The target is a eukaryotic cyclin-like domain-containing protein.

Target sequence: MQKESRTVTLQNGKRRIQQLASQMNLNQHCVDTAFNFFKMAVSKQMTRGRKHTHVIAACLYLTCRAEKTPHMLLDFSDVLQVNVYTLGRTYLHLAKELCINLPDVGQ

Starting antibody Fv, with each chain numbered sequentially: VH: EVQLQQSGPELVQPGASVKISCKTSGYSITGLYIHWVKQSHGKSLEWIGGIKAGTGETSYKQSFKDKATLTVDKSSSTAYMELNSLTSEDSAVYYCATTGGQYWGQGTLVTVSA VL: DILLTQSPAILSVSPGERVSFSCRASQSISGRLHWFQQRINGSPRLLIEYVMVPMSGIPSRFSGSGSGTDFTLTINSVESEDIADYYCQQALRSPYTFGSGTKLEIK

This is the structural model for those sequences.
Amino acid sequence: MQKESRTVTLQNGKRRIQQLASQMNLNQHCVDTAFNFFKMAVSKQMTRGRKHTHVIAACLYLTCRAEKTPHMLLDFSDVLQVNVYTLGRTYLHLAKELCINLPDVGQ
Amino acid sequence: EVQLQQSGPELVQPGASVKISCKTSGYSITGLYIHWVKQSHGKSLEWIGGIKAGTGETSYKQSFKDKATLTVDKSSSTAYMELNSLTSEDSAVYYCATTGGQYWGQGTLVTVSA
Amino acid sequence: DILLTQSPAILSVSPGERVSFSCRASQSISGRLHWFQQRINGSPRLLIEYVMVPMSGIPSRFSGSGSGTDFTLTINSVESEDIADYYCQQALRSPYTFGSGTKLEIK
């Protein structure tokens, strides 16, 4: 386990969120929102013992659901070359730990 | 947020054609893949085909290749499905949807009457 | 074409009961299975993507499970608003096929 400070983790996370969001054609608002989710995830120690790219993708996907974009979990799976079930489980864990209950969809 | 607004109901004669519109808003249509789905009264859903709005590339279920034509007008942010040579078997509600079914139009009722 | 068999055709339960919807694929679909709800006079609504990932705004009483060819949608405690038709769909390869549906009724 590396001794990585919270500041370094957050700086690296923000950069990687920006990179992935650019690949997915997501705007700066989505980047900022996903980074807020990422900061919360780090404070709950959700990046320990798992790849930060999976947590970052989960944060962006959560943002896509909140902003009601057409992005699918499979889109992130394809870009990252990660099993969609792995990302799905990470996303579910993230949503549960952040206590995020998004209200009714599409209305 | 992505929204899909379909054109209104159609009452048409056998042998005619109909063109259903699906206007998108809340996201650039060029970033969308639009699918079309048929639902006959009291029946399940049947995928017709889809179109990559950015490129115009289409895919069709084999049984619909000679029945349906999918197009996109980027300037109006509208996808279209044209159904030709209509018969009573084509009477149904037709939906447009984004990939994975995340967002759906409200449906367009097509009734083919003798 | 990949056939999806849903059973039973009708489920009739009392409020608060646990209910399960079955969907069986004619061949393995690698977890590319989605569940839809369709209320009377409504458009289909995506509930669960990729077997087990609920869409935003979906009540926690809904869950999905399964693998290979056998999949299950579960409502842990049925509410009156859950009266609807439920469809499974495979998203592995075109033509993307739907099951015949299961109608949920409340006694």

All structures and binding changes described here were computed by a model, and none was measured.

The first candidate carried light Gly31Asp, in CDR-L1, and the model rated it less likely to bind than the starting sequence. The mutation put a negative charge where there had been no side chain. Neither version could be placed on the target with confidence, so no contacts explained the difference. The starting sequence remained the parent.

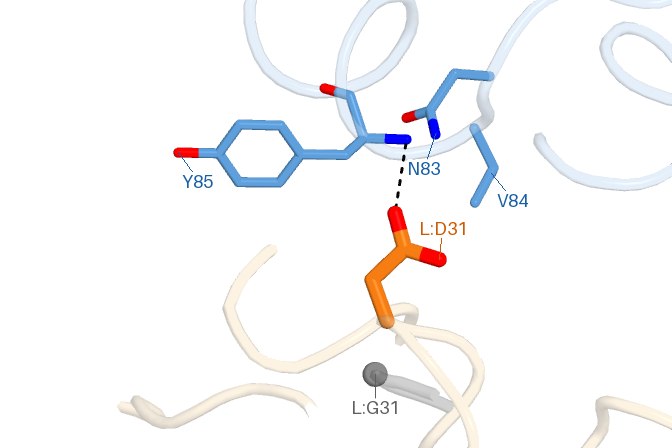
Light Gly31Asp beside target Asn83, Val84 and Tyr85, with the old residue in gray, the new one in orange and the target's residues in blue. These views use one predicted model apiece and draw its polar contacts as dashes; the text counts only contacts that most of the models share.

Light Ser56Tyr, in CDR-L2, was expected to help. With serine, the model had found no convincing arrangement of the complex. With tyrosine it did, and the ring lay against target Leu62, Arg65 and Ala66. An aromatic ring can cover both small hydrophobic side chains and the aliphatic stem of an arginine, which may have given the antibody a foothold. This candidate became the parent sequence.

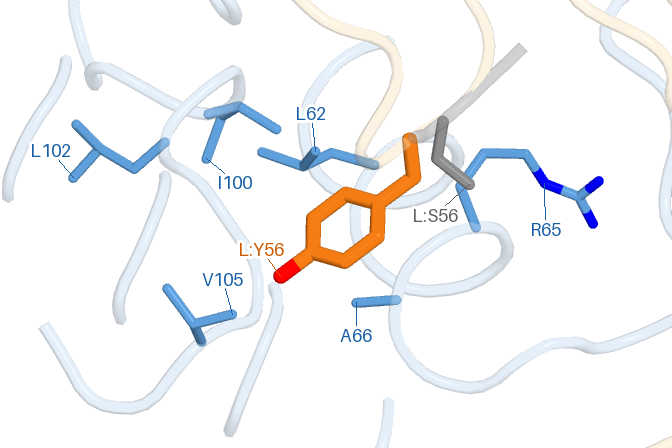
Light Ser56Tyr with target Leu62, Arg65, Ala66 and nearby residues.

Light Tyr56Ala, at the same position, made binding much less likely by the model. The packing on target Leu62, Arg65 and Ala66 gave way to an uncertain complex. Since alanine is nonpolar but tiny, the result suggested that tyrosine's advantage over serine came from its large surface. Tyrosine stayed.

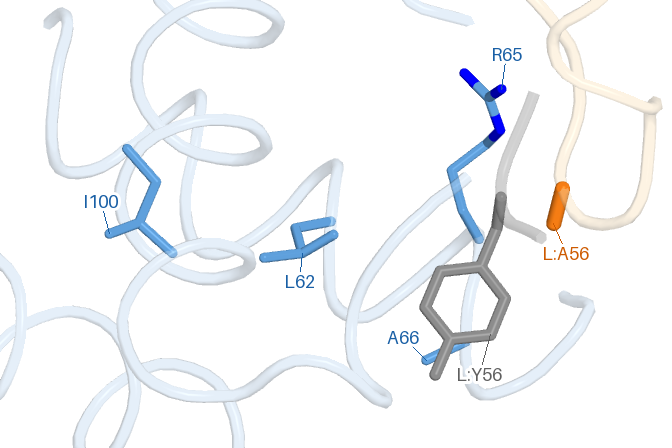
Light Tyr56Ala near target Leu62, Arg65, Ala66 and Ile100.

The next candidate combined heavy Tyr103Thr + light Gly31Leu and was expected to hurt badly. In the parent sequence, heavy Tyr103 of CDR-H3 rested on target Lys68 and Thr69 and hydrogen-bonded to their backbone, while light Gly31 only grazed target Tyr85. The candidate had no reliable placement. Threonine keeps a hydroxyl but lacks tyrosine's reach, and leucine adds bulk, so either could have been responsible. Both were discarded.

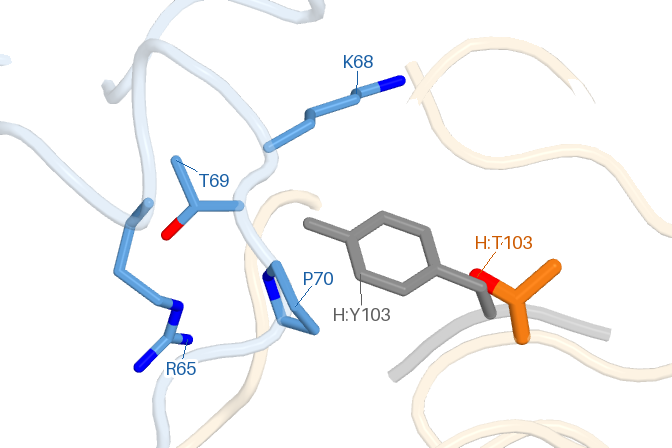
Heavy Tyr103Thr beside target Arg65, Lys68, Thr69 and Pro70.

With heavy Gly100Lys, in CDR-H3, the predicted chance of binding fell steeply. The glycine had made only glancing contact with target Met72, and with lysine the model could no longer dock the antibody convincingly. A long, charged side chain may have been a poor neighbor for that methionine, or the loop may have needed glycine's flexibility. The parent sequence was kept.

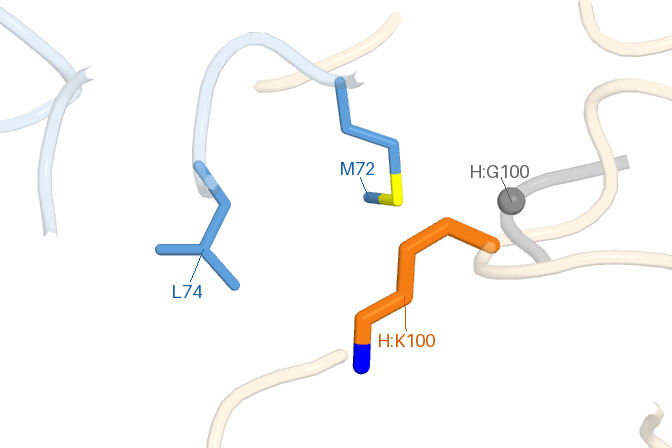
Heavy Gly100Lys near target Met72 and Leu74.

Light Ser30Thr + light Tyr56Asp was also much less likely to bind, by the model, and its position on the target was unresolved. Light Ser30 had scarcely reached target Tyr85, whereas light Tyr56 had covered target Leu62, Arg65 and Ala66. Given the alanine result, removing the ring was the more plausible cause, although the two mutations were not separated. Neither was carried forward.

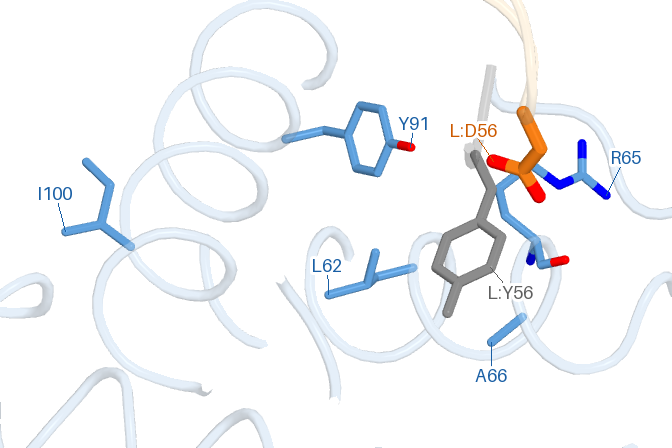
Light Tyr56Asp among target Leu62, Arg65, Ala66, Tyr91 and Ile100.

Heavy Tyr27Phe, in CDR-H1, was expected to hurt a great deal. The tyrosine had packed against target Pro70 and His71, and phenylalanine left the model unsure of the whole complex. Only a hydroxyl was removed, and no hydrogen bond had been assigned to it, so the contacts did not account for so large an effect. Tyrosine was retained.

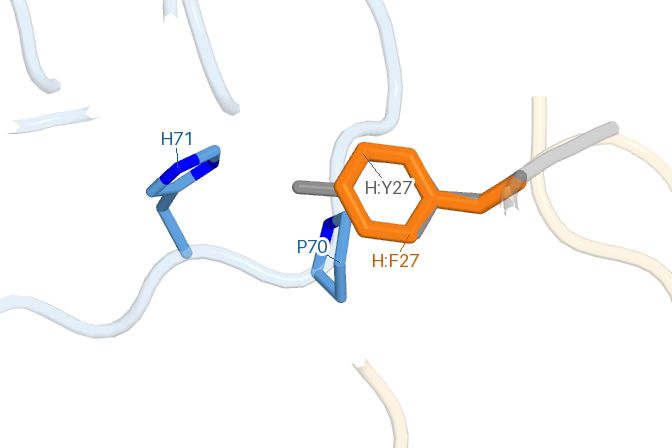
Heavy Tyr27Phe next to target Pro70 and His71.

Light Tyr50Gln, in CDR-L2, produced a candidate that the model considered more likely to bind. Tyrosine had touched target Leu73 and Val84. Glutamine kept Val84, traded Leu73 for Leu74 and formed a hydrogen bond to target Ser77.

Other contacts shifted too. Light Arg32 gained a salt bridge with target Asp78. Heavy Gln102 moved its backbone hydrogen bond from target His71 to Pro70 and packed on that proline, while heavy Tyr103 lost its packing on target Lys68 and its bond to the Thr69 backbone. A slimmer residue at light 50 may have let the antibody settle differently, so the benefit need not have come from the new bond alone. This became the parent sequence.

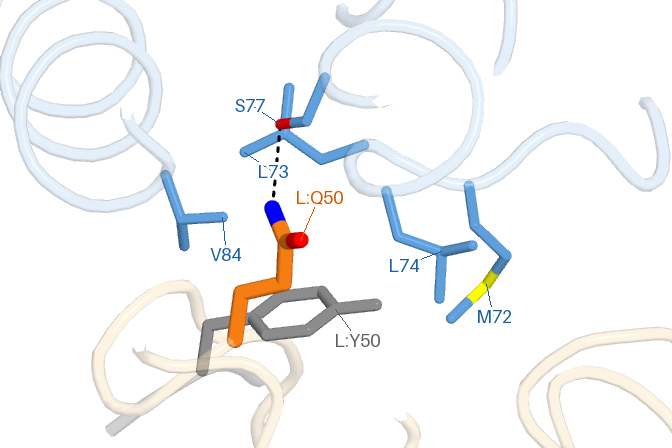
Light Tyr50Gln with target Leu73, Leu74, Ser77 and Val84.

Heavy Gly100Ala + light Tyr56Thr came next and was expected to do considerable harm. In the current parent sequence, heavy Gly100 still just brushed target Met72, but light Tyr56 now lay on target Val105 and Gly106. The candidate yielded no trustworthy complex. Both positions had already responded poorly to single mutations, so the loss could not be assigned to one of them, and the pair was dropped.

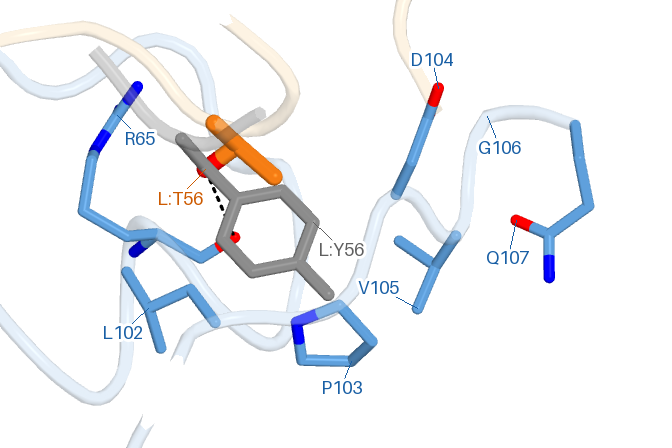
Light Tyr56Thr near target Arg65 and the stretch from Leu102 to Gln107.

By the model, light Gly31Gln lowered the likelihood of binding. Glycine had been at the edge of target Val84 and Tyr85, and glutamine packed properly on Tyr85. Heavy Tyr103 also recovered its earlier contacts with target Lys68 and Thr69, and light Tyr56 regained target Leu62. However, light Arg32 lost both its salt bridge to target Asp78 and its packing on Val84, and light Leu46 came away from target Met72. The local gain apparently cost more elsewhere than it was worth. Glycine stayed.

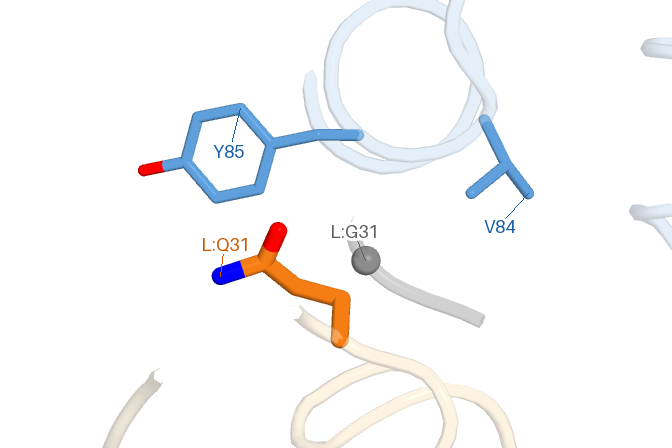
Light Gly31Gln beside target Val84 and Tyr85.

A large drop in predicted binding followed light Ser30His + light Glu49Ser. Light Ser30 had been marginal to target Val84 and Tyr85. Light Glu49, though a framework residue, was closely engaged: it hydrogen-bonded to target Tyr61 and the Leu73 backbone and packed on Met72 and Leu73. The candidate could not be positioned reliably. Serine was probably too short to replace glutamate, but the histidine might also have contributed. Neither was kept.

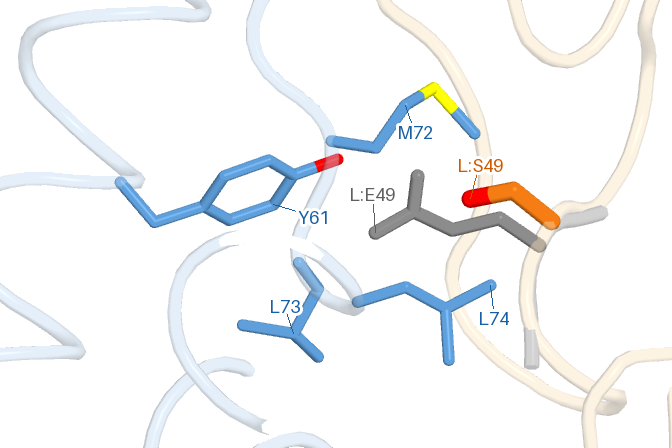
Light Glu49Ser with target Tyr61, Met72, Leu73 and Leu74.

On its own, light Glu49Asp was expected to hurt severely, and it too left the complex undefined. Aspartate preserves the negative charge but is shorter by a methylene group. Charge alone therefore seemed insufficient, and the carboxylate probably needed glutamate's length to reach target Tyr61 and the Leu73 backbone. The parent sequence stood.

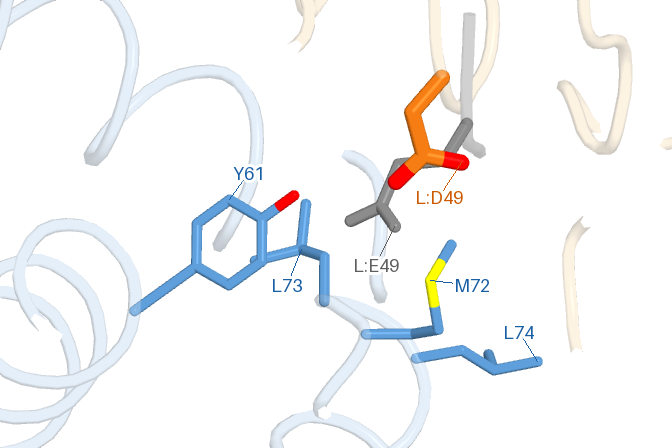
Light Glu49Asp with target Tyr61, Met72, Leu73 and Leu74.

Light Glu49Leu left the antibody far less likely to bind, according to the model, again without a dependable placement. Leucine might have suited target Met72 and Leu73, but its side chain cannot accept hydrogen bonds. Together with the aspartate result, this implied that the site needed both reach and a polar tip. Glutamate was retained.

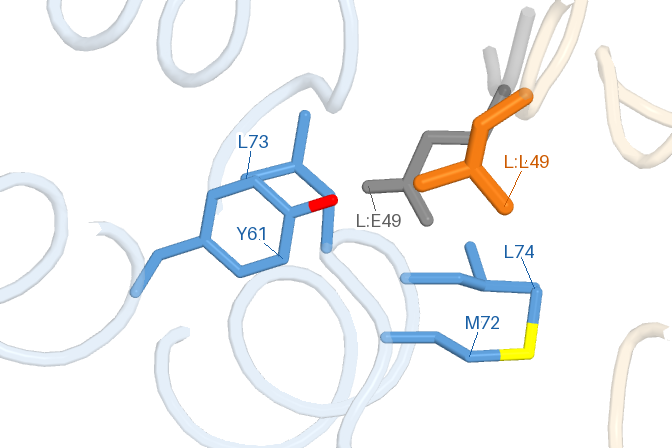
Light Glu49Leu with target Tyr61, Met72, Leu73 and Leu74.

For heavy Tyr27Asn, the expectation was a heavy loss. Tyrosine, which in this parent sequence packed on target Thr69 and Pro70, was replaced by a side chain that hardly reached Pro70. Aromatic rings stack well on proline, so lost surface was a reasonable explanation, though the earlier phenylalanine result indicated that a ring alone was not enough. The mutation was rejected.

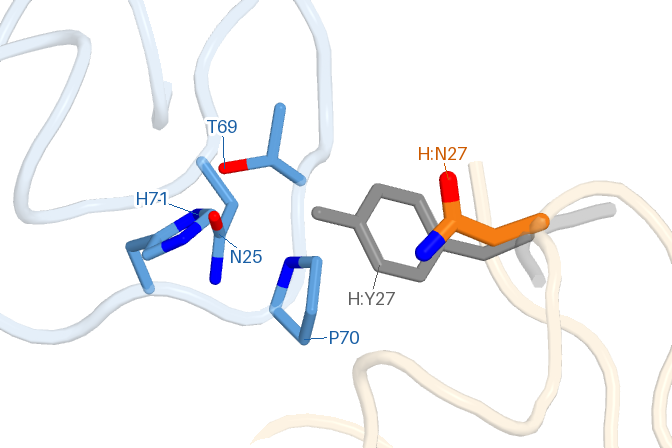
Heavy Tyr27Asn near target Asn25, Thr69, Pro70 and His71.

Light Gln50Ile + light Met52Phe, both in CDR-L2, was expected to help greatly. Isoleucine gave up the hydrogen bond to target Ser77 but added Leu73 to the packing on Leu74 and Val84, matching a hydrophobic side chain to a hydrophobic patch. Phenylalanine touched the same target residues as methionine had, Tyr85, Gly88, Arg89 and Leu92. Its flat, rigid ring may have fitted better over the space that Gly88 leaves on the helix. Light Arg32 lost its packing on target Val84. Neither mutation could be credited individually, and both entered the parent sequence.

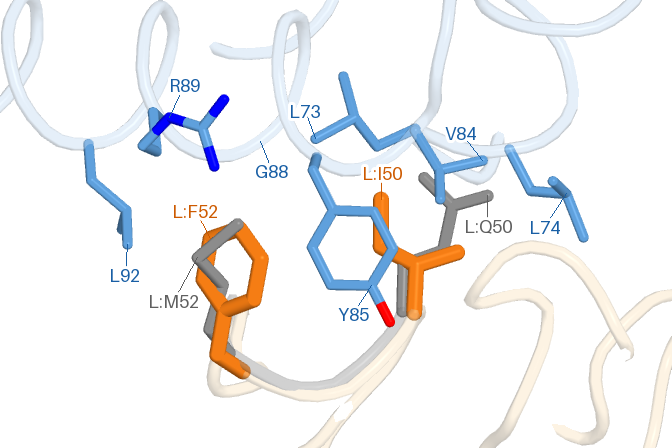
Light Gln50Ile + light Met52Phe with target Leu73, Leu74, Val84, Tyr85, Gly88, Arg89 and Leu92.

Light Arg32Ser, in CDR-L1, made binding less likely by the model. Arginine had packed on target Leu74 and formed the salt bridge with Asp78, whereas serine lost the bridge and kept only faint contact with Leu74. The position appeared to benefit from a long, positive side chain, and arginine stayed.

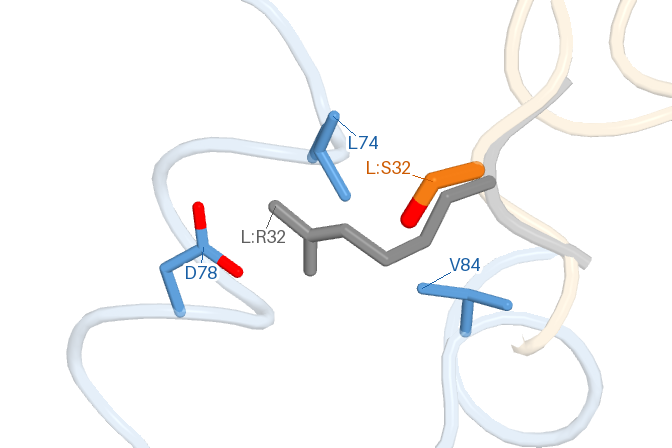
Light Arg32Ser beside target Leu74, Asp78 and Val84.

The best design overall carried light Tyr50Ile + light Met52Phe + light Ser56Tyr relative to the start, with the heavy chain unchanged. It had a confidently modelled interface and was predicted to be far more likely to bind than the starting antibody.

Final sequence: VH: EVQLQQSGPELVQPGASVKISCKTSGYSITGLYIHWVKQSHGKSLEWIGGIKAGTGETSYKQSFKDKATLTVDKSSSTAYMELNSLTSEDSAVYYCATTGGQYWGQGTLVTVSA VL: DILLTQSPAILSVSPGERVSFSCRASQSISGRLHWFQQRINGSPRLLIEIVFVPMYGIPSRFSGSGSGTDFTLTINSVESEDIADYYCQQALRSPYTFGSGTKLEIK

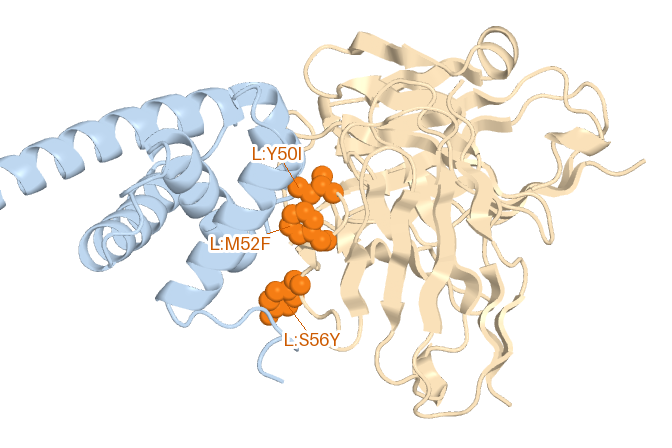
The whole final complex, with the target in pale blue, the antibody in pale orange and the side chains that differ from the start as orange spheres.

For this target, the predictions favored hydrophobic packing from CDR-L2. Light Ile50 covered target Leu73, Leu74 and Val84, and light Phe52 lay across Tyr85, Gly88, Arg89 and Leu92, supported by light Val51 and Val53. Light 56 did best as a large aromatic residue, although its partners shifted and ended at target Pro103. Around this packing, the model preferred polar side chains with enough reach: light Glu49 for target Tyr61 and the backbone of Leu73 and Leu74, and light Arg32 for target Asp78. The heavy chain held the target loop from Lys68 to Met72, chiefly through Tyr27, Gln102 and Tyr103, with Glu1 forming a salt bridge to target Lys68.

The predictions argued against shortening light Glu49, Arg32 or Tyr56, making light 49 nonpolar, or adding side chains at light Gly31 and heavy Gly100. They also disfavored replacing heavy Tyr27, even with a residue as similar as phenylalanine.